# Sequential edits to a nanobody against phage tail protein X from *Campylobacter*

## Target and site

The target is phage tail protein X from *Campylobacter*, a component of bacteriophage tails; the sequence used here may be one domain of it. The binder is a nanobody, a single antibody domain that reaches its target mainly through three loops, CDR1, CDR2 and CDR3. Every structure and every binding outcome below was computed from modelled complexes, and none was measured.

Target sequence: MKIYIAKDDESLDMICFKFYGSLDQSVYSEFLRENEHLLSKTKLKNGDEVNLPQIEIKTKTKAKYLWE

The site lies on helical residues D13, M14, F17, K18, F19, Y20, Q25, Y28, K62, Y65 and L66, together with loop residues D9, S11, G21, L23, D24 and E68. It is a mixed surface: aromatic and aliphatic side chains offer places to bury nonpolar groups, while the acidic residues and exposed backbone offer partners for polar ones.

Starting binder sequence: EVQLQASGGGLVQAGGSLRLSCAASRSISGAAVLGWYRQAPGKQRELVASIYLGGSTYYPDSVKGRFAISRDNAENTVYLQMNSLKPEDTAVYYCNTQFTPDRDFWGQGTQVTVSS

The two are predicted to dock like this:
Amino acid sequence: MKIYIAKDDESLDMICFKFYGSLDQSVYSEFLRENEHLLSKTKLKNGDEVNLPQIEIKTKTKAKYLWE
Amino acid sequence: EVQLQASGGGLVQAGGSLRLSCAASRSISGAAVLGWYRQAPGKQRELVASIYLGGSTYYPDSVKGRFAISRDNAENTVYLQMNSLKPEDTAVYYCNTQFTPDRDFWGQGTQVTVSS
Repeated sequence: MKIYIAKDDESLDMICFKFYGSLDQSVYSEFLRENEHLLSKTKLKNGDEVNLPQIEIKTKTKAKYLWE
Repeated sequence: EVQLQASGGGLVQAGGSLRLSCAASRSISGAAVLGWYRQAPGKQRELVASIYLGGSTYYPDSVKGRFAISRDNAENTVYLQMNSLKPEDTAVYYCNTQFTPDRDFWGQGTQVTVSS
């Protein structure tokens, strides 16, 4: 499990988008599940440890972008 | 493809308020980041507000405390509340929906003019 050390004023949705390029429900829910210890925090502080699980990005979404 | 229609601009005196609306042709509930940008004549386009799918917001210092972004997923609409307007806020304002870093959609702009 990779760990990202948060900076002041970051949030889990920002970090999820930063590392996975997606906030699709399947990605974001899995990311949050591995970071339940941080869910009570509206904003993270410098030093908070964010888990970065390996999450598979769905190809259907990418194919839609390519063909639209 | 998402079609976006921005509206609510106009002429307003300094210190006044405006509320911009951006109506989307498709659901925005899945957009990772919704944003408002502005571009004044002769300047580069700049971000003035964004809201992430998880609810977090970002504002640059130039508008922080004066602007507020919000969204209504049921109406597929993004709003920008602009308070304490200054002449330097004069610009064409654009809305943006971003699904991935490489896939976003822009609306047509709405003119905001703030007179002193």

Residues are numbered sequentially along each chain, not by an antibody scheme. The starting design had no reliable modelled placement on the target, so its contacts could not be read. It served as the first baseline. Each edit was made on the baseline of the moment, which changed only when a variant was predicted to bind better.

## V33→R

V33 sits in CDR1 of the binder, and the edit put a long, positively charged side chain in place of a small nonpolar one. The binder bearing R33 was predicted to engage the target less tightly than the baseline did, so V33 was kept. Neither version had a dependable pose. The introduced charge may have been costly at a position that had been nonpolar, but no contacts were available to confirm this.

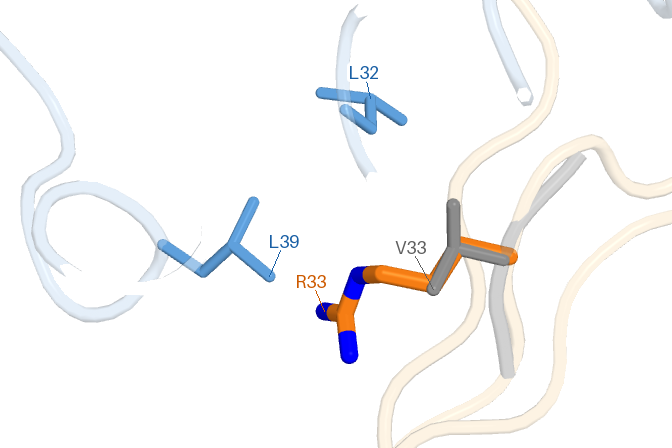
Close-up of V33→R, with the old binder laid onto the new pose; the old side chain is gray, the new one orange, and target residues L32 and L39 blue. Dashes in these pictures mark polar contacts in a single prediction; the text follows the consensus of the predictions, so the two can differ.

## T57→I

T57 lies in CDR2, and isoleucine replaced its hydroxyl-bearing side chain with a wholly nonpolar one. Next to the baseline, the T57→I variant was expected to bind the target about equally well. It was not carried forward. With no trustworthy interface before or after, the result suggests only that this position tolerated the loss of a polar group.

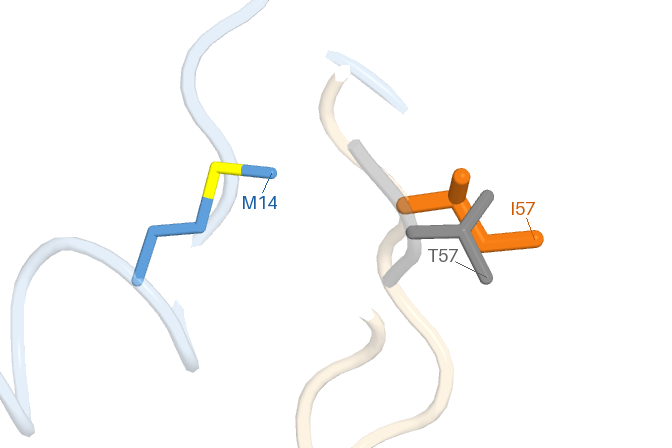
Close-up of T57→I, with target residue M14 drawn.

## Y52→V

Y52 is also in CDR2, and valine removed both its aromatic ring and its hydroxyl. With this edit, the predicted affinity of the binder for the target fell, and Y52 stayed in the baseline. The models gave no firm contacts for either residue. Either loss could have mattered, and this variant alone could not separate them.

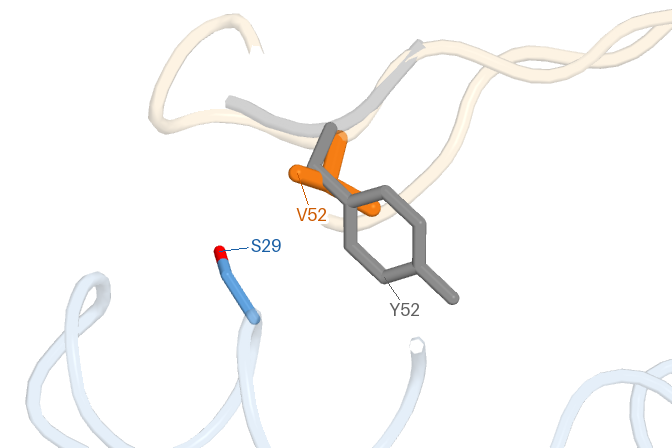
Close-up of Y52→V, with the old binder laid onto the new pose and target residue S29 drawn.

## Y52→N

The same CDR2 position next received asparagine, which is polar but smaller than tyrosine and not aromatic. With the starting design still the baseline, Y52→N lowered the computed affinity for the target, and the edit was dropped. The interface again could not be resolved. A polar group by itself evidently did not stand in for tyrosine in the predictions.

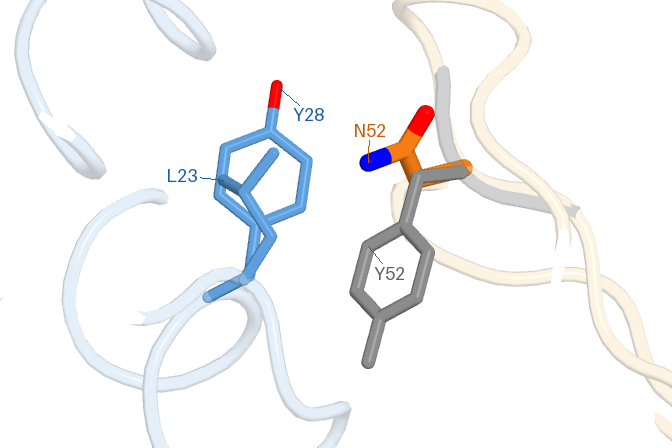
Close-up of Y52→N, with the old binder laid onto the new pose and target residues L23 and Y28 drawn.

## Y52→F

Phenylalanine at position 52 kept the aromatic ring and removed only the hydroxyl. The edit appeared detrimental to binding in the predictions, and the baseline was unchanged. Because the ring was retained, the hydroxyl probably contributed something, although no reliable contact showed what it did.

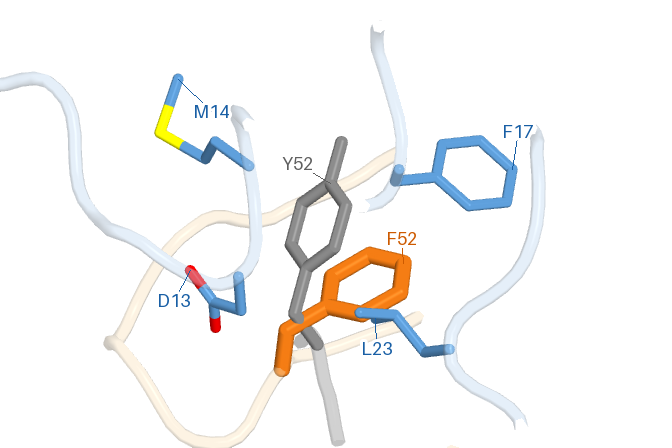
Close-up of Y52→F, with target residues D13, M14, F17 and L23 drawn.

## F99→M

Consider F99→M, in CDR3, which exchanged an aromatic side chain for a flexible, nonpolar one. Relative to the baseline, the modelled affinity of this binder for the target was lowered, so F99 remained. Both side chains are nonpolar, which makes the lost aromaticity a plausible reason. Neither complex was modelled with enough certainty to test that.

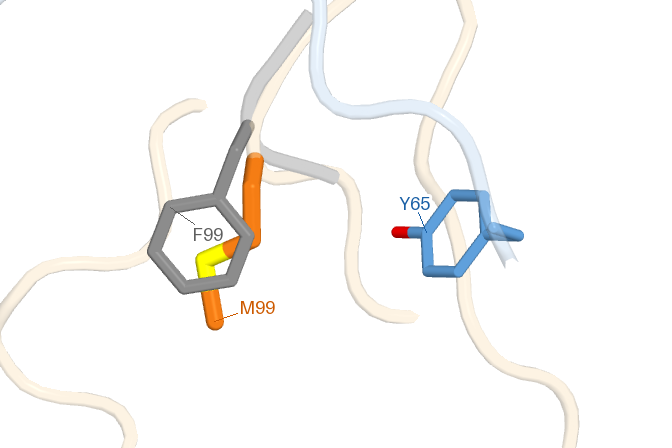
Close-up of F99→M, with target residue Y65 drawn.

## G55→Y

G55 lies in the glycine-containing stretch of CDR2, and tyrosine gave it a large side chain where there had been none. The binder bearing Y55 was predicted to engage the target less tightly than the baseline did, and the edit was not kept. Added bulk may have been unwelcome here, but the contacts were unresolved in both designs.

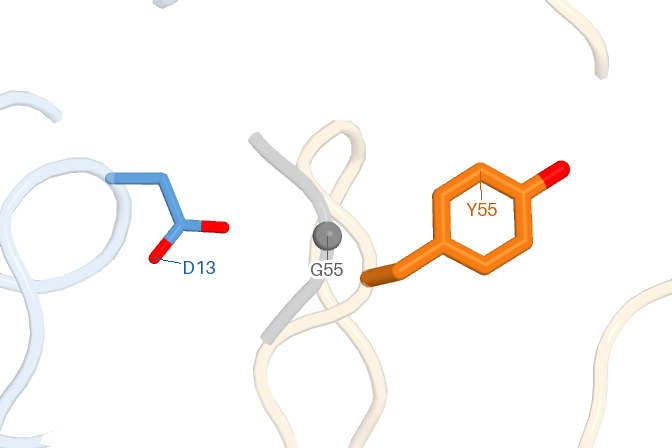
Close-up of G55→Y, with target residue D13 drawn.

## R26→E

R26 stands at the start of CDR1, and glutamate reversed its charge from positive to negative. Next to the baseline, the R26→E variant was expected to bind the target worse, and R26 was retained. No contact was seen for either residue, so the models do not explain the loss.

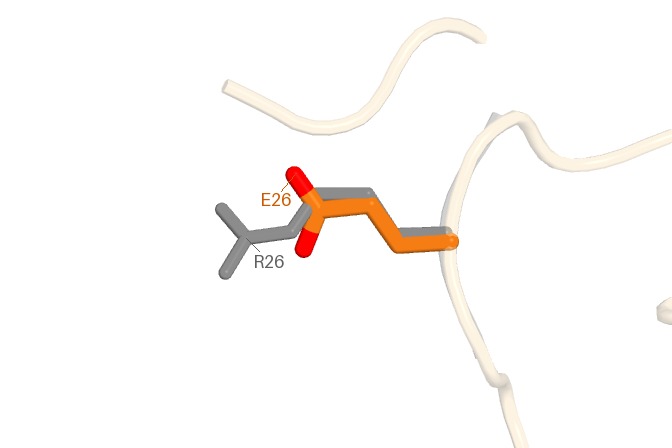
Close-up of R26→E, with the old binder laid onto the new pose; no target residue is close enough to be drawn.

## S56→G

S56 is in CDR2, beside G55, and glycine removed its small polar side chain. With this edit, the predicted affinity of the binder for the target rose, and G56 became part of the baseline. S56 had no dependable contact, whereas the backbone of G56 formed a hydrogen bond to D13 of the target. Glycine's lack of a side chain may have let the loop backbone come close enough for that bond.

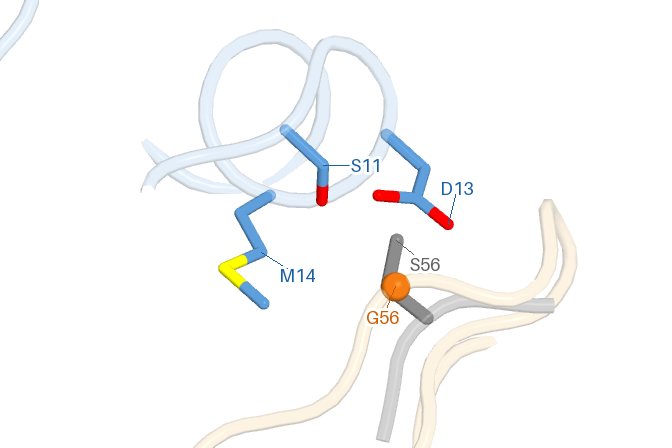
Close-up of S56→G, with target residues S11, D13 and M14 drawn.

## T100→Y

T100 is in CDR3, and in the G56 baseline it made only slight contact with F17 and G21 of the target. The edit replaced it with a much larger aromatic residue. With G56 in the baseline, T100→Y lowered the predicted affinity for the target by a large margin, and T100 was kept. The variant no longer had a reliable pose. Such light contacts do not account for so large a drop.

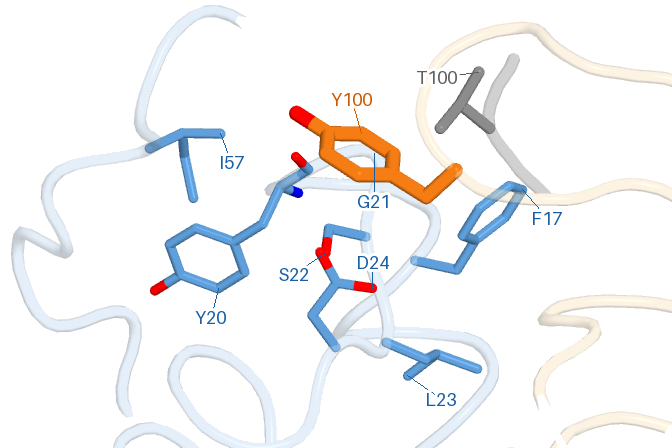
Close-up of T100→Y, with the variant laid onto the earlier design's pose and target residues F17, Y20, G21, S22, L23, D24 and I57 drawn.

## T100→V

Valine at the same CDR3 position is close to threonine in size but lacks its hydroxyl. T100→V appeared strongly detrimental to binding in the predictions, and the baseline stood. The slight contacts with F17 and G21 could no longer be placed with confidence. Since valine is not bulky, size alone cannot explain the results at this position; the loss of threonine's polar group is a possible factor.

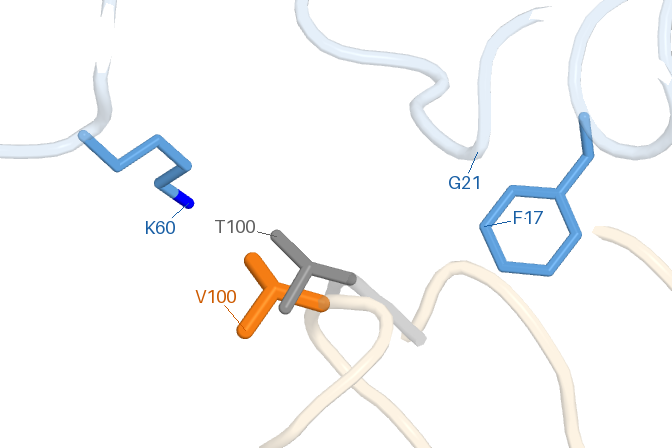
Close-up of T100→V, with target residues F17, G21 and K60 drawn.

## Y52→V on the G56 baseline

Consider Y52→V once more, now with G56 present and the role of Y52 visible: its side chain lay against D13, M14 and F17 of the target. Relative to the baseline, the modelled affinity of this binder for the target was greatly lowered, and Y52 stayed. No dependable interface remained. Valine is much smaller than tyrosine, so it probably could not cover the same three residues.

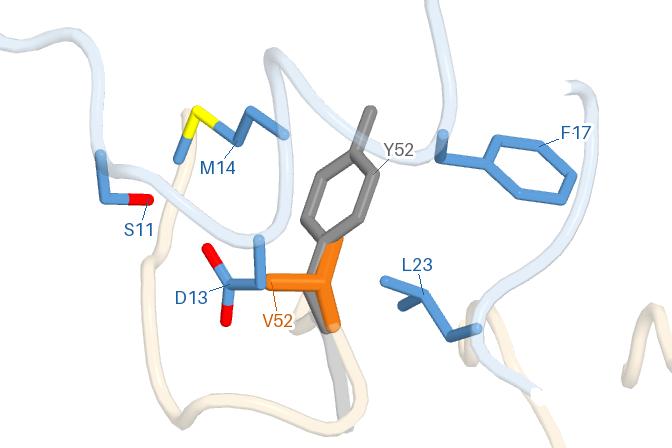
Close-up of Y52→V, with the variant laid onto the earlier design's pose and target residues S11, D13, M14, F17 and L23 drawn.

## A32→Y, L53→I, G56→H and Q98→M

This variant combined four edits: A32→Y in CDR1, L53→I and G56→H in CDR2, and Q98→M in CDR3. The binder bearing them was predicted to engage the target far less tightly than the baseline did, and none was carried forward.

In the baseline, A32 rested against F17 and L23, L53 against L23, and Q98 against F17, while the backbone of G56 bonded to D13. None of these contacts could be placed reliably afterwards. The loss belongs to the set, and no single edit can be blamed from this result.

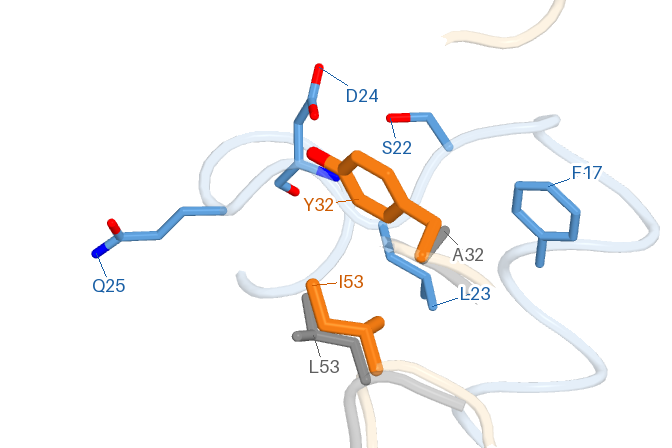
Close-up of A32→Y and L53→I, with the variant laid onto the earlier design's pose and target residues F17, S22, L23, D24 and Q25 drawn.

## G54→Y

G54 is in CDR2, where its backbone hydrogen-bonded to D13 of the target. Tyrosine added a large side chain that is both aromatic and polar. Next to the baseline, the G54→Y variant was expected to bind the target far better, and Y54 joined G56 in the baseline.

The backbone bond to D13 was preserved. The new side chain also nestled against D13, L23 and Y28 and hydrogen-bonded to the backbone of L23. Tyrosine suits such a mixed surface because its ring can bury nonpolar area while its hydroxyl meets a polar partner.

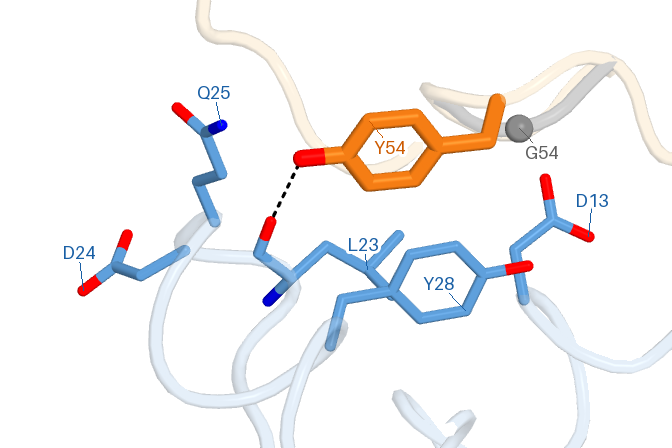
Close-up of G54→Y, with target residues D13, L23, D24, Q25 and Y28 drawn.

## F99→W

At position 99 in CDR3, tryptophan replaced phenylalanine, one aromatic residue for a larger one. With this edit, the predicted affinity of the binder for the target stayed about where it was, and F99 was retained. Both residues only grazed F17, so the extra size brought no visible new contact, in keeping with the unchanged prediction.

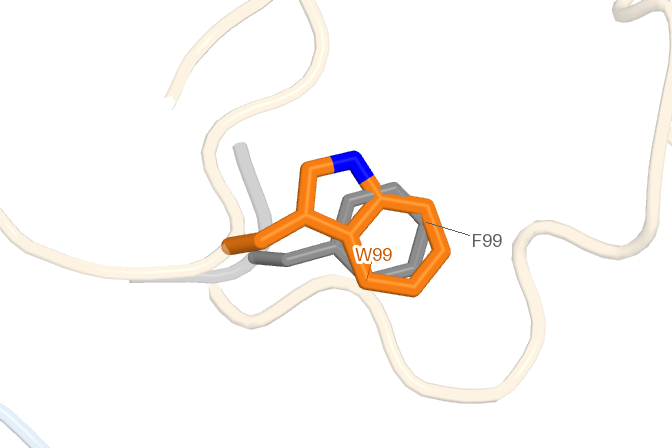
Close-up of F99→W; no target residue is close enough to be drawn.

## T100→Y on the Y54, G56 baseline

The exchange of T100 for tyrosine in CDR3 was repeated with Y54 and G56 in place. Against this baseline, T100→Y again lowered the predicted affinity for the target by a large margin, and T100 was kept. The threonine had touched F17 only lightly, and the variant had no reliable pose. The improved CDR2 did not make tyrosine acceptable here, though the contacts do not show why.

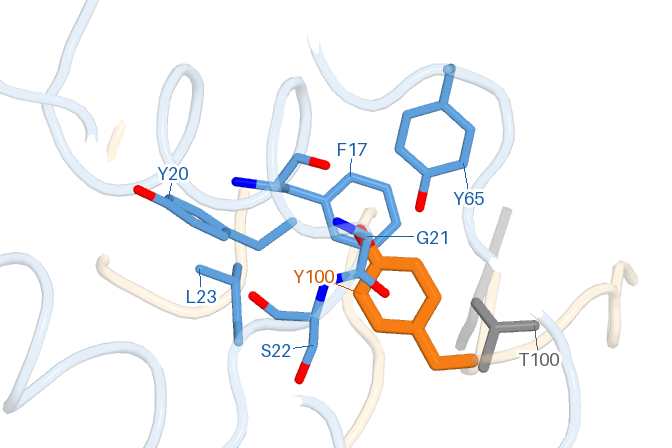
Close-up of T100→Y, with the variant laid onto the earlier design's pose and target residues F17, Y20, G21, S22, L23 and Y65 drawn.

## G56→N

G56 in CDR2 still held its backbone hydrogen bond to D13, and asparagine gave the position a polar side chain. G56→N appeared strongly detrimental to binding in the predictions, so glycine stayed. The bond to D13 was no longer seen in any trustworthy pose. A side chain at this point may hinder the close backbone approach that glycine allows.

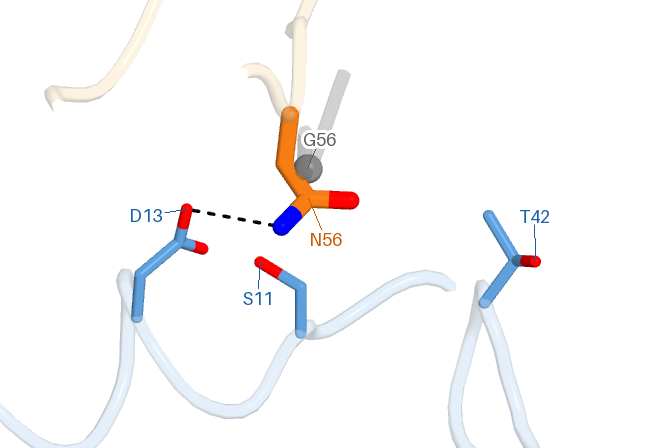
Close-up of G56→N, with target residues S11, D13 and T42 drawn.

## L53→R, P101→R, R103→L and D104→Q

Consider four edits made together: L53→R in CDR2, and P101→R, R103→L and D104→Q in CDR3. Relative to the baseline, the modelled affinity of this binder for the target was raised, and all four were adopted.

L53 had lain against L23; R53 kept that contact and its side chain added a hydrogen bond to the L23 backbone. P101 had rested on F17 and G21. R101 gave up the F17 contact but stayed against G21, with its side chain bonding to the backbone of K18 and its own backbone to that of G21. R103 had no steady partner, whereas L103 settled against Y65 and L66, a sensible match of nonpolar groups. Residue 104 had no steady contact before or after. The unedited F99 also gained packing against Y65. The benefit cannot be divided among the four edits.

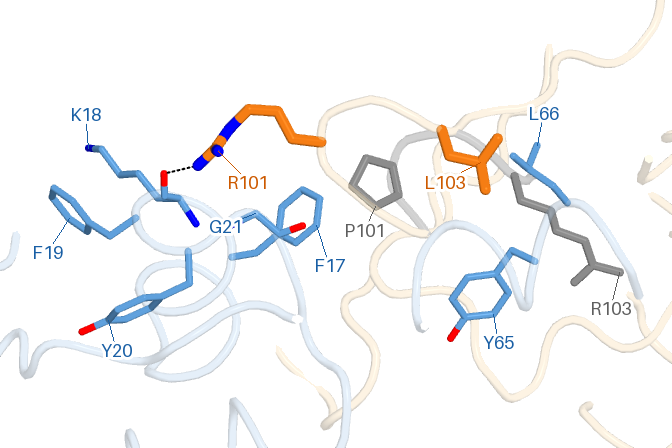
Close-up of P101→R and R103→L, with target residues F17, K18, F19, Y20, G21, Y65 and L66 drawn.

## The final design

The best design carried R53, Y54, G56, R101, L103 and Q104. It was predicted to bind far better than the starting design, and its modelled interface was confident.

Final binder sequence: EVQLQASGGGLVQAGGSLRLSCAASRSISGAAVLGWYRQAPGKQRELVASIYRYGGTYYPDSVKGRFAISRDNAENTVYLQMNSLKPEDTAVYYCNTQFTRDLQFWGQGTQVTVSS

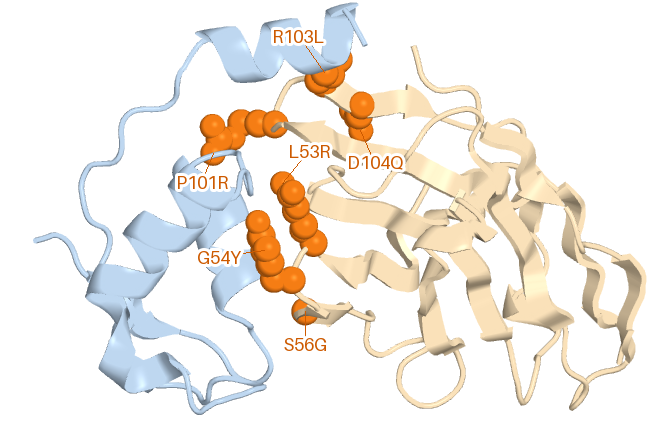
The whole final complex, with the target in pale blue, the binder in pale orange, and the side chains that differ from the start shown as orange spheres.

## What this target wants from a binder

The predictions favor a CDR2 that combines tyrosines with glycines around D13 and L23. Position 52 calls for tyrosine: valine, asparagine and phenylalanine were all predicted to be worse, so neither a ring nor a polar group alone was enough. Position 54 also favors tyrosine, which reaches D13, L23 and Y28. Position 56 favors glycine. Serine and asparagine both fared worse there, as did histidine, though only within a set of four edits. Position 55 is best left as glycine; its backbone bonds to D13 in the final model, and tyrosine was unfavorable when tried on the starting design.

In CDR1, V33 rests on F17 in the final model, and arginine was predicted to be worse, which favors a nonpolar side chain. A32 touches F17 and L23, but its replacement was tried only in company.

In CDR3, position 99 favors an aromatic residue: tryptophan matched phenylalanine, while methionine fell short. T100 should be kept, since both tyrosine and valine brought large predicted losses despite its slight contacts. Arginine at 53 and 101, reaching backbone, and leucine at 103, facing Y65 and L66, are promising as a group; their separate worth is unknown.

K64, in the framework, forms a salt bridge with D9 in the final model and is a reasonable residue to preserve, though it was never varied. The changes to avoid are side chains at position 56, substitutions at 52 or 100, and a negative charge at position 26, where the predicted loss remains unexplained.